# Fitting an antibody to ribosomal protein bS18

How does an antibody grip a surface where flexible, positively charged lysines lie among tyrosines and small nonpolar side chains? It has to cover rings and hydrocarbon while leaving charges and backbone groups with partners or access to water. That is the problem posed by this largely helical site on bS18, a protein of the bacterial small ribosomal subunit.

Target sequence: MPKTLKKRKQYKRFRKPSCPFRGRTELIDYKDVYRLKKFVTTRGRILAPERTGVSPRCQRKLAVEIKKARYMALLPYNELI

Starting antibody Fv: VH: QVQLQQSGPELVRPGASVKMSCKASGYTITSYSMHWVKQRPGQALEWIGMILPLFDETTLNQKFRGKATLNVDKSSNTAYMQLSSLTSEDSAVYYCARITLDSAYWGQGTTLTVSS VL: DIQMTQSPASLSASVGETVTITCRASENIYDYFTWYQQKQGKSPQLLVYNGNKLAEGVPSRFSGSGSGTQFSLKINSLQPEDFGGYFCQHIGGSPWTFGGGTKLEVK

The two are predicted to dock like this:
């Protein structure tokens, strides 16, 4: 048994969830606002990928699709207040 | 004041196509999505689809794929829907609507009658 | 697809009565929920948005409640102009679906 597994900080292991889309950008779609709202705060900010586990490619697609949902007035724009 | 003015009633034969219009006034049509809805007498409303003119994107209810085509003419501030291969099942009132989380504006409806 | 199950399909009531109609979503739609009124031969009119917020110009005898999957529209002290059709809609996903409607008739 490697001793390095016993010395690792547990918070790093629990702080990196797997991508909820499994890297599949086609699953990210403004036509399902119920799913997208889970990635936006009440003030309209898109959650950071460190919290959600969303891959870099999926994070870029998420931003594009959220822009369309905001255009439909179904999600808020990012508020600076 | 926002208004959606739809084209007049249509009487057509089975197998034909029809194109109906929805002219927006009081706002620029590219600023919002536009929805199309079918209502047969005594039946629930059915969502046909929507167009997002800013993005040149359309989405159809799978039930209406191959039946309906949605377009917008930005210069005339007008949305269009074409229905093809008409049957008696297509006889209904058709609405255009601008629907958001906190507002809804509906056209007056276009009655389509498909009669042999 | 999210199904909207509306009840009752028809309802008879007298002026001055209080009525309630309900709509159930097959999945969580949060507060992405709308009530419309539709008079015979007319286009739909917005009554309640976000599940419980009255649209501009709607009398306070109307109230909406609920969230998630269960929603209700209550009409206190019915007036003659309140008879007609009512239906619900979820507005956050494709396909957008409507409840089957409620026909409110004078008794």

Every structure and effect described here comes from computer prediction, and none is measured. Numbering is sequential within each chain, with antibody residues marked VH or VL. Each round makes several replacements in the current lead, initially the starting design, and is compared with that lead.

## Round 1

Q: What does VL I29V/Y32L/G92F do? VL I29 rests against target Y34. VL Y32 contacts target V33, Y34 and K37, and both touches L74 and hydrogen-bonds to its backbone. The VL G92 backbone bonds to target V33 and Y34.

A: Predicted binding is essentially unchanged, and the current lead stays. The valine loses contact, the leucine keeps only target V33 and Y34, and the phenylalanine gives up both bonds. A new backbone bond between VH L101 and target M72 may help compensate.

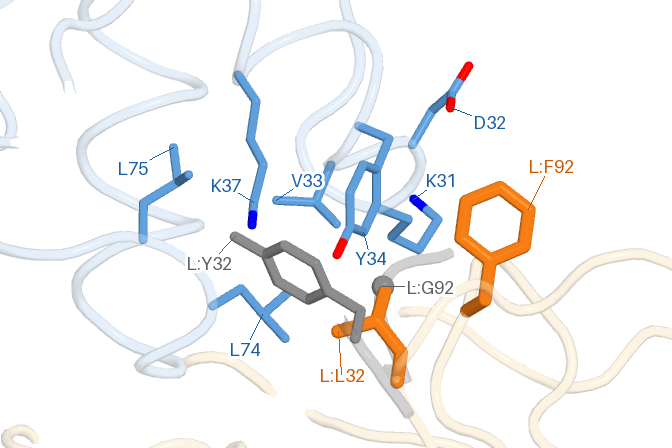
VL Y32L/G92F beside target K31, D32, V33, Y34, K37 and L74, with old side chains gray, new ones orange and target residues blue. Dashes in these pictures mark polar contacts in a single prediction; the text goes by what most predictions agree on, which may be fewer bonds.

## Round 2

Q: How does VH T30S/L101H with VL Y30R fare? VH T30 makes a backbone hydrogen bond to target Y71, VH L101 grazes target A73 and L74, and VL Y30 lies against target Y34 and K37.

A: The modelled interaction gets much weaker, and no reliable complex emerges. Swapping a ring for a positive charge beside target K37 could be unfavorable, although the VH replacements may contribute.

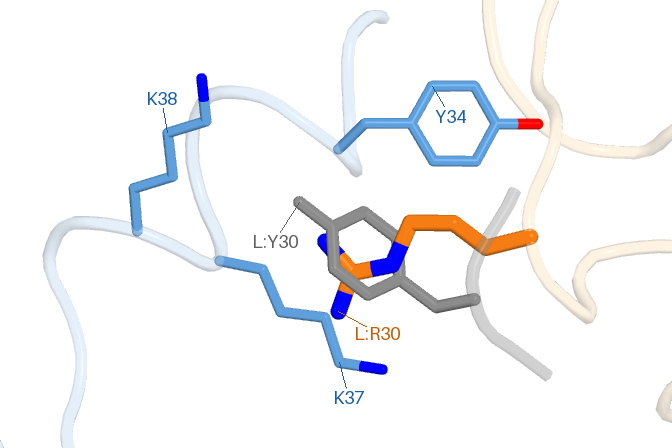
VL Y30R with target Y34, K37 and K38.

## Round 3

Q: What follows from VH E57M with VL H90Y? VH E57 hydrogen-bonds to target Y30 and forms a salt bridge with K68. VL H90 sits against target Y34 and hydrogen-bonds to it.

A: This is a far poorer predicted binder, whose placement is uncertain. Methionine cannot form the salt bridge, and tyrosine may be too large for the histidine's space, but their effects cannot be separated.

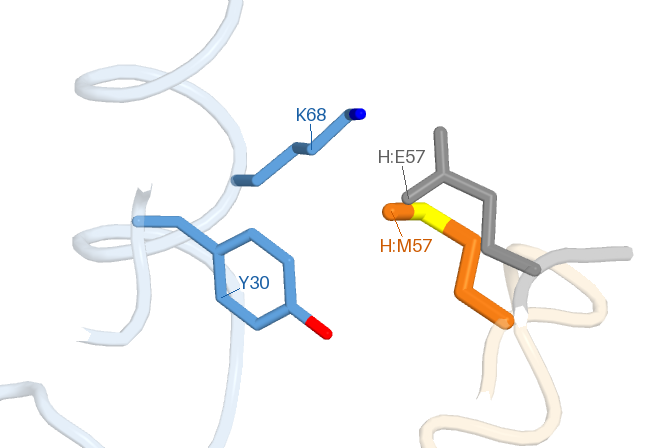
VH E57M with target Y30 and K68.

## Round 4

Q: What about VH E57A with VL G93M? The VH glutamate bonds to target Y30 and K68, while the VL glycine only brushes target K31, D32 and Y34.

A: Predicted binding stays about level, so neither replacement is kept. The alanine loses both bonds, but VH T59 picks up a hydrogen bond to target Y30, and the methionine settles against target D32 and Y34. The salt bridge therefore seems dispensable when other contacts are gained.

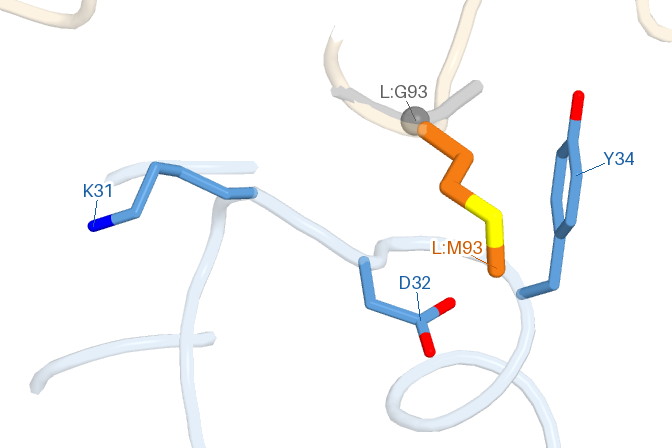
VL G93M with target K31, D32 and Y34.

## Round 5

Q: How does the design respond to VH L101Y with VL H90A/G92K? VH L101 skims target A73 and L74. VL H90 bonds to target Y34, and the VL G92 backbone bonds to target V33 and Y34.

A: The combination is predicted to weaken binding. The tyrosine meets target A73, but the alanine has no steady contact and the lysine loses the glycine's bonds. VL I2 and I29 also leave target Y34, so loosening around that ring is a plausible cause.

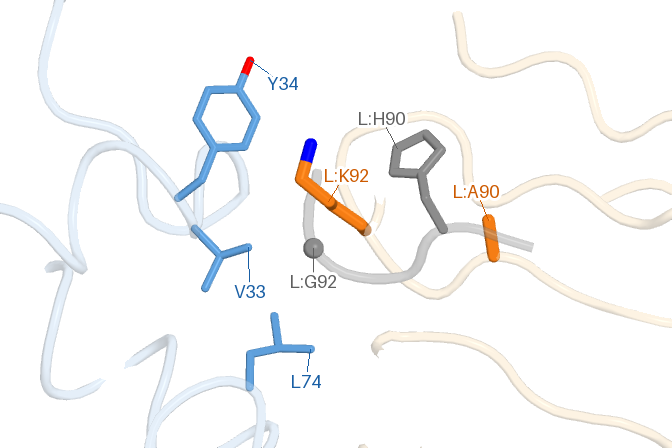
VL H90A/G92K with target V33, Y34 and L74.

## Round 6

Q: What happens with VH S31W and VL S94K? VH S31 lies at the edge of target Y71. VL S94 rests against target K31, and their backbones share a hydrogen bond.

A: Predicted binding is sharply reduced, with no dependable pose to inspect. The new lysine may repel target K31, or the tryptophan may crowd target Y71.

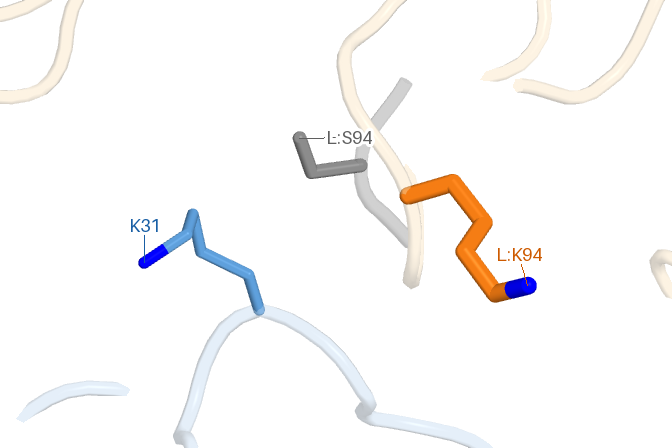
VL S94K with target K31.

## Round 7

Q: What is the effect of VH L52V with VL Y30R? VH L52 nestles among target Y30, Y71 and M72, and VL Y30 covers target Y34 and K37.

A: The variant is predicted to bind far more weakly, and its position is unresolved. Valine may be too short to fill the leucine's place. VL Y30R also appears in round 2's large drop, which casts suspicion on it without isolating it.

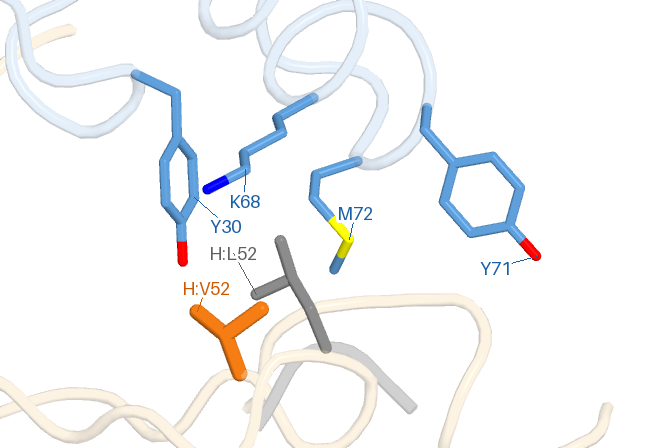
VH L52V with target Y30, K68, Y71 and M72.

## Round 8

Q: How does VL I91P/S94N/W96F turn out? VL I91 lightly touches target Y34 and L74, VL S94 has a backbone bond to target K31, and VL W96 lies against target M72 and L74.

A: The modelled interaction becomes far weaker, with no trustworthy arrangement. Proline may distort the loop, and phenylalanine offers less nonpolar surface than tryptophan, though both explanations are tentative.

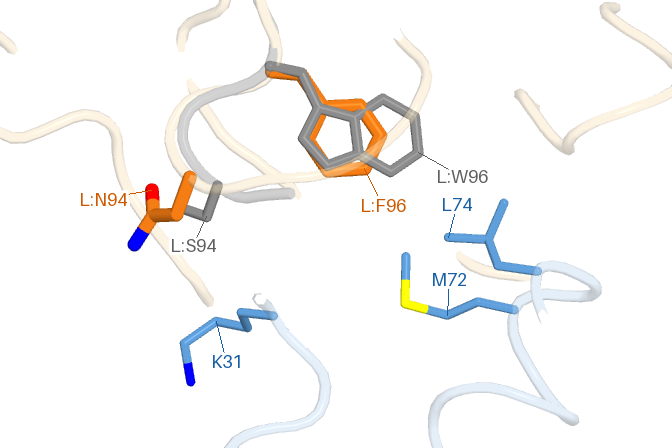
VL S94N/W96F with target K31, M72 and L74, the variant overlaid on the earlier design's pose.

## Round 9

Q: What comes of VH L101V with VL Y32N/I91V? VH L101 grazes target A73 and L74, and VL I91 grazes target Y34 and L74. VL Y32 spans target V33, Y34, K37 and L74.

A: Predicted binding falls steeply, and the complex cannot be modelled with confidence. All three side chains shrink. Leucine is tolerated at VL 32 in round 1, so losing nonpolar bulk may matter more than losing the tyrosine's hydrogen bond.

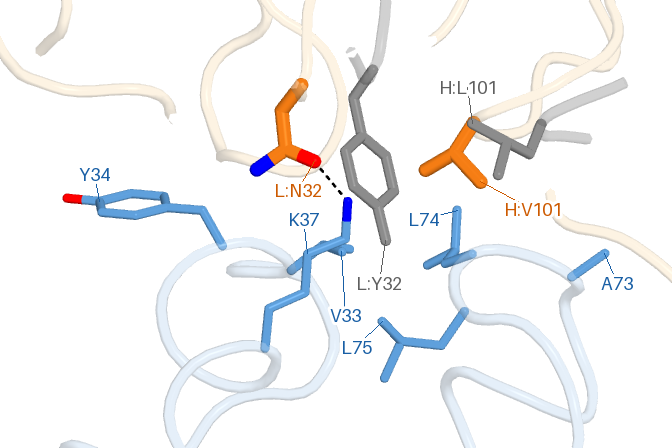
VL Y32N and VH L101V with target V33, Y34, K37, A73, L74 and L75.

## Round 10

Q: What does VL I91F/G93M/S94D bring? VL I91 brushes target Y34 and L74, VL G93 brushes target K31, D32 and Y34, and VL S94 bonds to the target K31 backbone.

A: It is a poorer predicted binder. The aspartate forms a salt bridge with target K31, but the backbone bond goes. The phenylalanine and methionine make only faint contact, and VL I2 and I29 lose target Y34. An exposed charge pair apparently does not repay these losses.

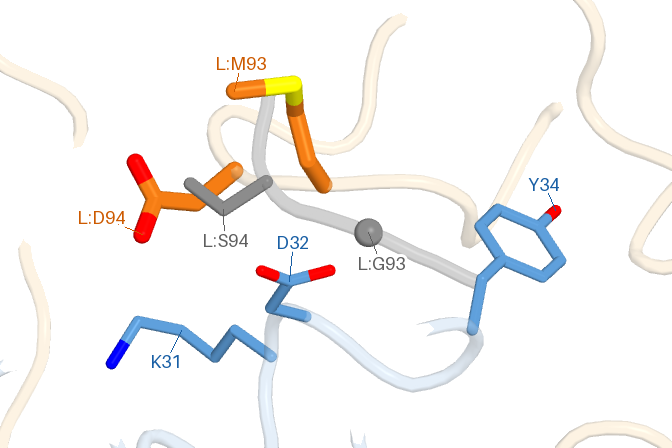
VL G93M/S94D with target K31, D32 and Y34.

## Round 11

Q: How does VH F55Y/L101R compare? VH F55 lies against target K68 and Y71, while VH L101 only just reaches target A73 and L74.

A: The modelled interaction gets stronger, and this variant becomes the current lead. The tyrosine keeps the same partners, and the arginine makes firmer contact with target L74. Its long side chain may cover that leucine while leaving the charge in water, although the added tyrosine hydroxyl could also help.

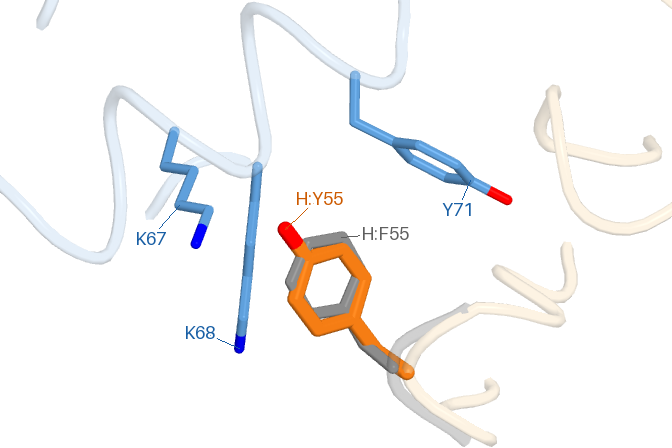
VH F55Y with target K67, K68 and Y71.

## Round 12

Q: What results from VH Y55W/T58A with VL F33L? VH Y55 contacts target K68 and Y71, while VH T58 and VL F33 have no steady target contact.

A: Predicted binding is reduced. The tryptophan additionally reaches target K67, and the other two positions stay out of contact. However, VH R101 leaves target L74 and approaches target K37, where repulsion between like charges may outweigh the extra surface.

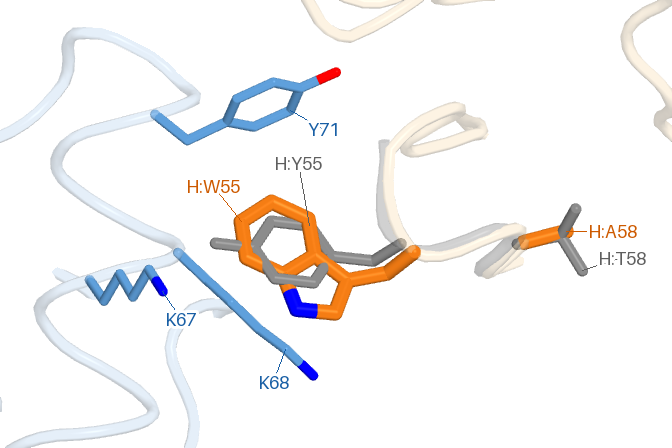
VH Y55W/T58A with target K67, K68 and Y71.

## Round 13

Q: What does VH T30W/Y32H/I99M do? VH T30 and Y32 each make a backbone hydrogen bond to target Y71, and VH I99 grazes target M72.

A: This variant is predicted to bind more tightly and takes over as the current lead. Both bonds persist, and the methionine's contact is just as light. The contacts do not explain the gain, which might come from a better-supported loop shape.

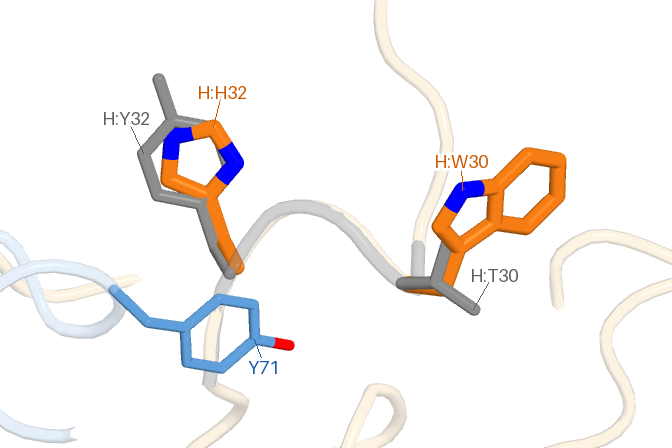
VH T30W/Y32H with target Y71.

## Round 14

Q: What follows from VH D56G/M99I/R101K? VH D56 has no steady target contact, VH M99 skims target M72, and VH R101 rests against target L74.

A: Predicted binding is improved, making this the current lead. The lysine trades the contact with target L74 for a backbone-to-backbone hydrogen bond with target A73, a possible source of the gain. The glycine makes no contact but may ease a turn in its loop, and the restored isoleucine still only skims target M72.

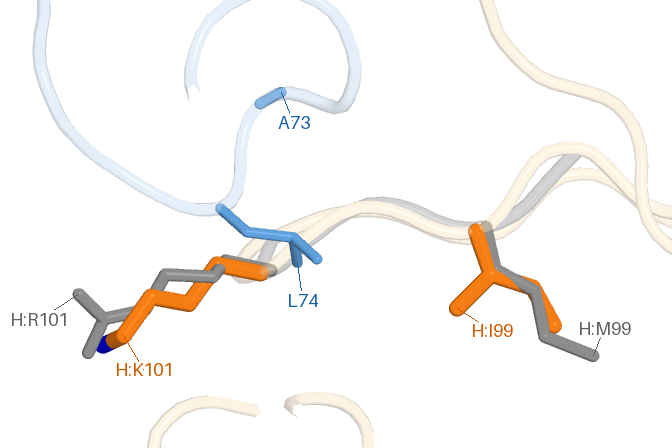
VH M99I/R101K with target A73 and L74.

## Round 15

Q: How does VH S31E with VL G92N/G93P fare? VH S31 brushes target Y71, the VL G92 backbone bonds to target V33 and Y34, and VL G93 grazes target K31, D32 and Y34.

A: These replacements are predicted to weaken binding greatly. The glutamate adds no contact. The asparagine bonds to the target V33 backbone and the proline meets target D32, but the bond to target Y34 disappears. VL I2 also loses target Y34 and VL Y30 loses target K37, suggesting that replacing both glycines unsettles the surrounding fit.

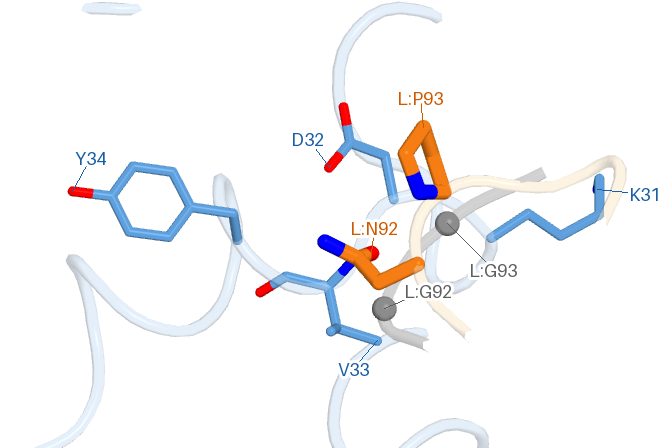
VL G92N/G93P with target K31, D32, V33 and Y34.

## Round 16

Q: What happens with VH M50E/K101I and VL G93Y? VH M50 lies against target K31 and M72, VH K101 bonds to the target A73 backbone, and VL G93 lightly touches target K31, D32 and Y34.

A: The result is a much poorer predicted binder with no settled pose. Burying a glutamate beside target M72 could be costly despite the nearby lysine, though either other replacement may share responsibility.

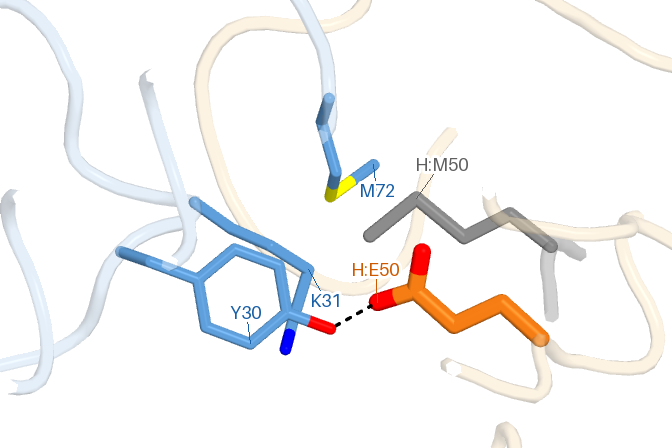
VH M50E with target Y30, K31 and M72.

## Round 17

Q: What about VL Y30D/I91M? VL Y30 covers target Y34 and K37, and VL I91 brushes target Y34 and L74.

A: The modelled interaction gets much weaker. The aspartate still touches target Y34 and forms a salt bridge with target K37, while the methionine grazes target V33 and L74. Yet VL H90 and I2 lose their hydrogen bond and contact, respectively, with target Y34. Together with the arginine variants, this suggests that VL 30 needs its ring more than a charge of either sign.

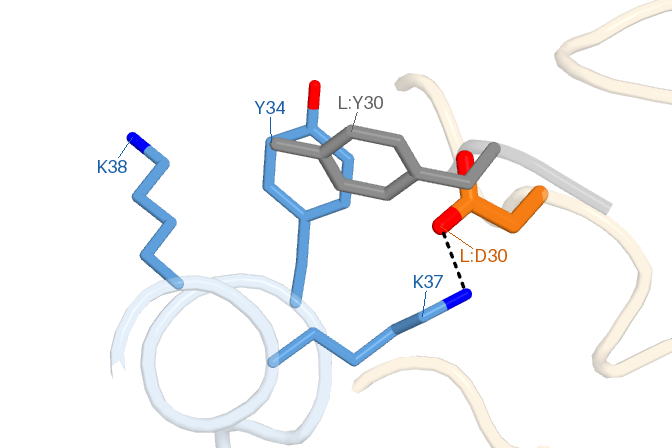
VL Y30D with target Y34, K37 and K38.

## Round 18

Q: How does VH Y55W/G56D/K101R turn out? VH Y55 contacts target K68 and Y71, VH G56 has no steady partner, and VH K101 bonds to the target A73 backbone.

A: The variant is predicted to bind more weakly. The tryptophan again reaches target K67, the aspartate makes no contact, and the arginine returns to target L74 without the backbone bond. Undoing two replacements from round 14 may account for the decline, so the tryptophan's share is unclear.

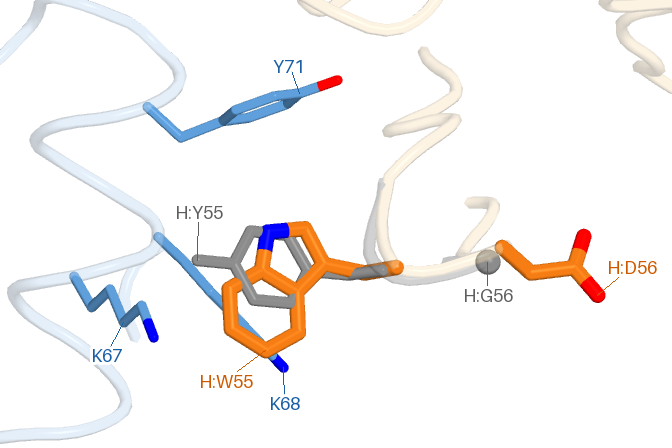
VH Y55W/G56D with target K67, K68 and Y71.

## The resulting design

The best design is the lead from round 14, carrying VH T30W/Y32H/F55Y/D56G/L101K with VL unchanged. It is a far better predicted binder than the start, and its interface is modelled with confidence.

Final sequence: VH: QVQLQQSGPELVRPGASVKMSCKASGYTIWSHSMHWVKQRPGQALEWIGMILPLYGETTLNQKFRGKATLNVDKSSNTAYMQLSSLTSEDSAVYYCARITKDSAYWGQGTTLTVSS VL: DIQMTQSPASLSASVGETVTITCRASENIYDYFTWYQQKQGKSPQLLVYNGNKLAEGVPSRFSGSGSGTQFSLKINSLQPEDFGGYFCQHIGGSPWTFGGGTKLEVK

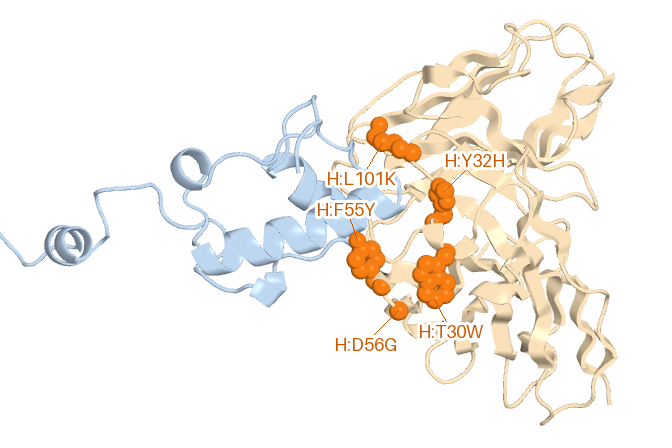
The whole final complex, with the target pale blue, the binder pale orange and side chains that differ from the start as orange spheres.

## What this target wants

The predictions favor close packing around two target patches, though the grouped replacements make each individual preference an inference.

Around target Y71 and M72, they favor nonpolar side chains at VH M50, L52 and L54 and VL W96, with tyrosine at VH 55. VH W30 and H32 hold target Y71 through backbone bonds. Glycine suits VH 56, and lysine suits VH 101, where the backbone bonds to target A73. VH E57 pairs with target K68 but appears replaceable.

Around target Y34, they favor a ring at VL 30, tyrosine or comparable nonpolar bulk at VL 32, and a hydrogen-bonding histidine at VL 90. VL G92 and S94 supply backbone bonds to target V33 and K31.

The predictions argue against trading this packing or backbone bonding for salt bridges, placing positive charges beside target K31 or K37, putting proline into the VL 91–93 stretch, and enlarging VH 55 to tryptophan.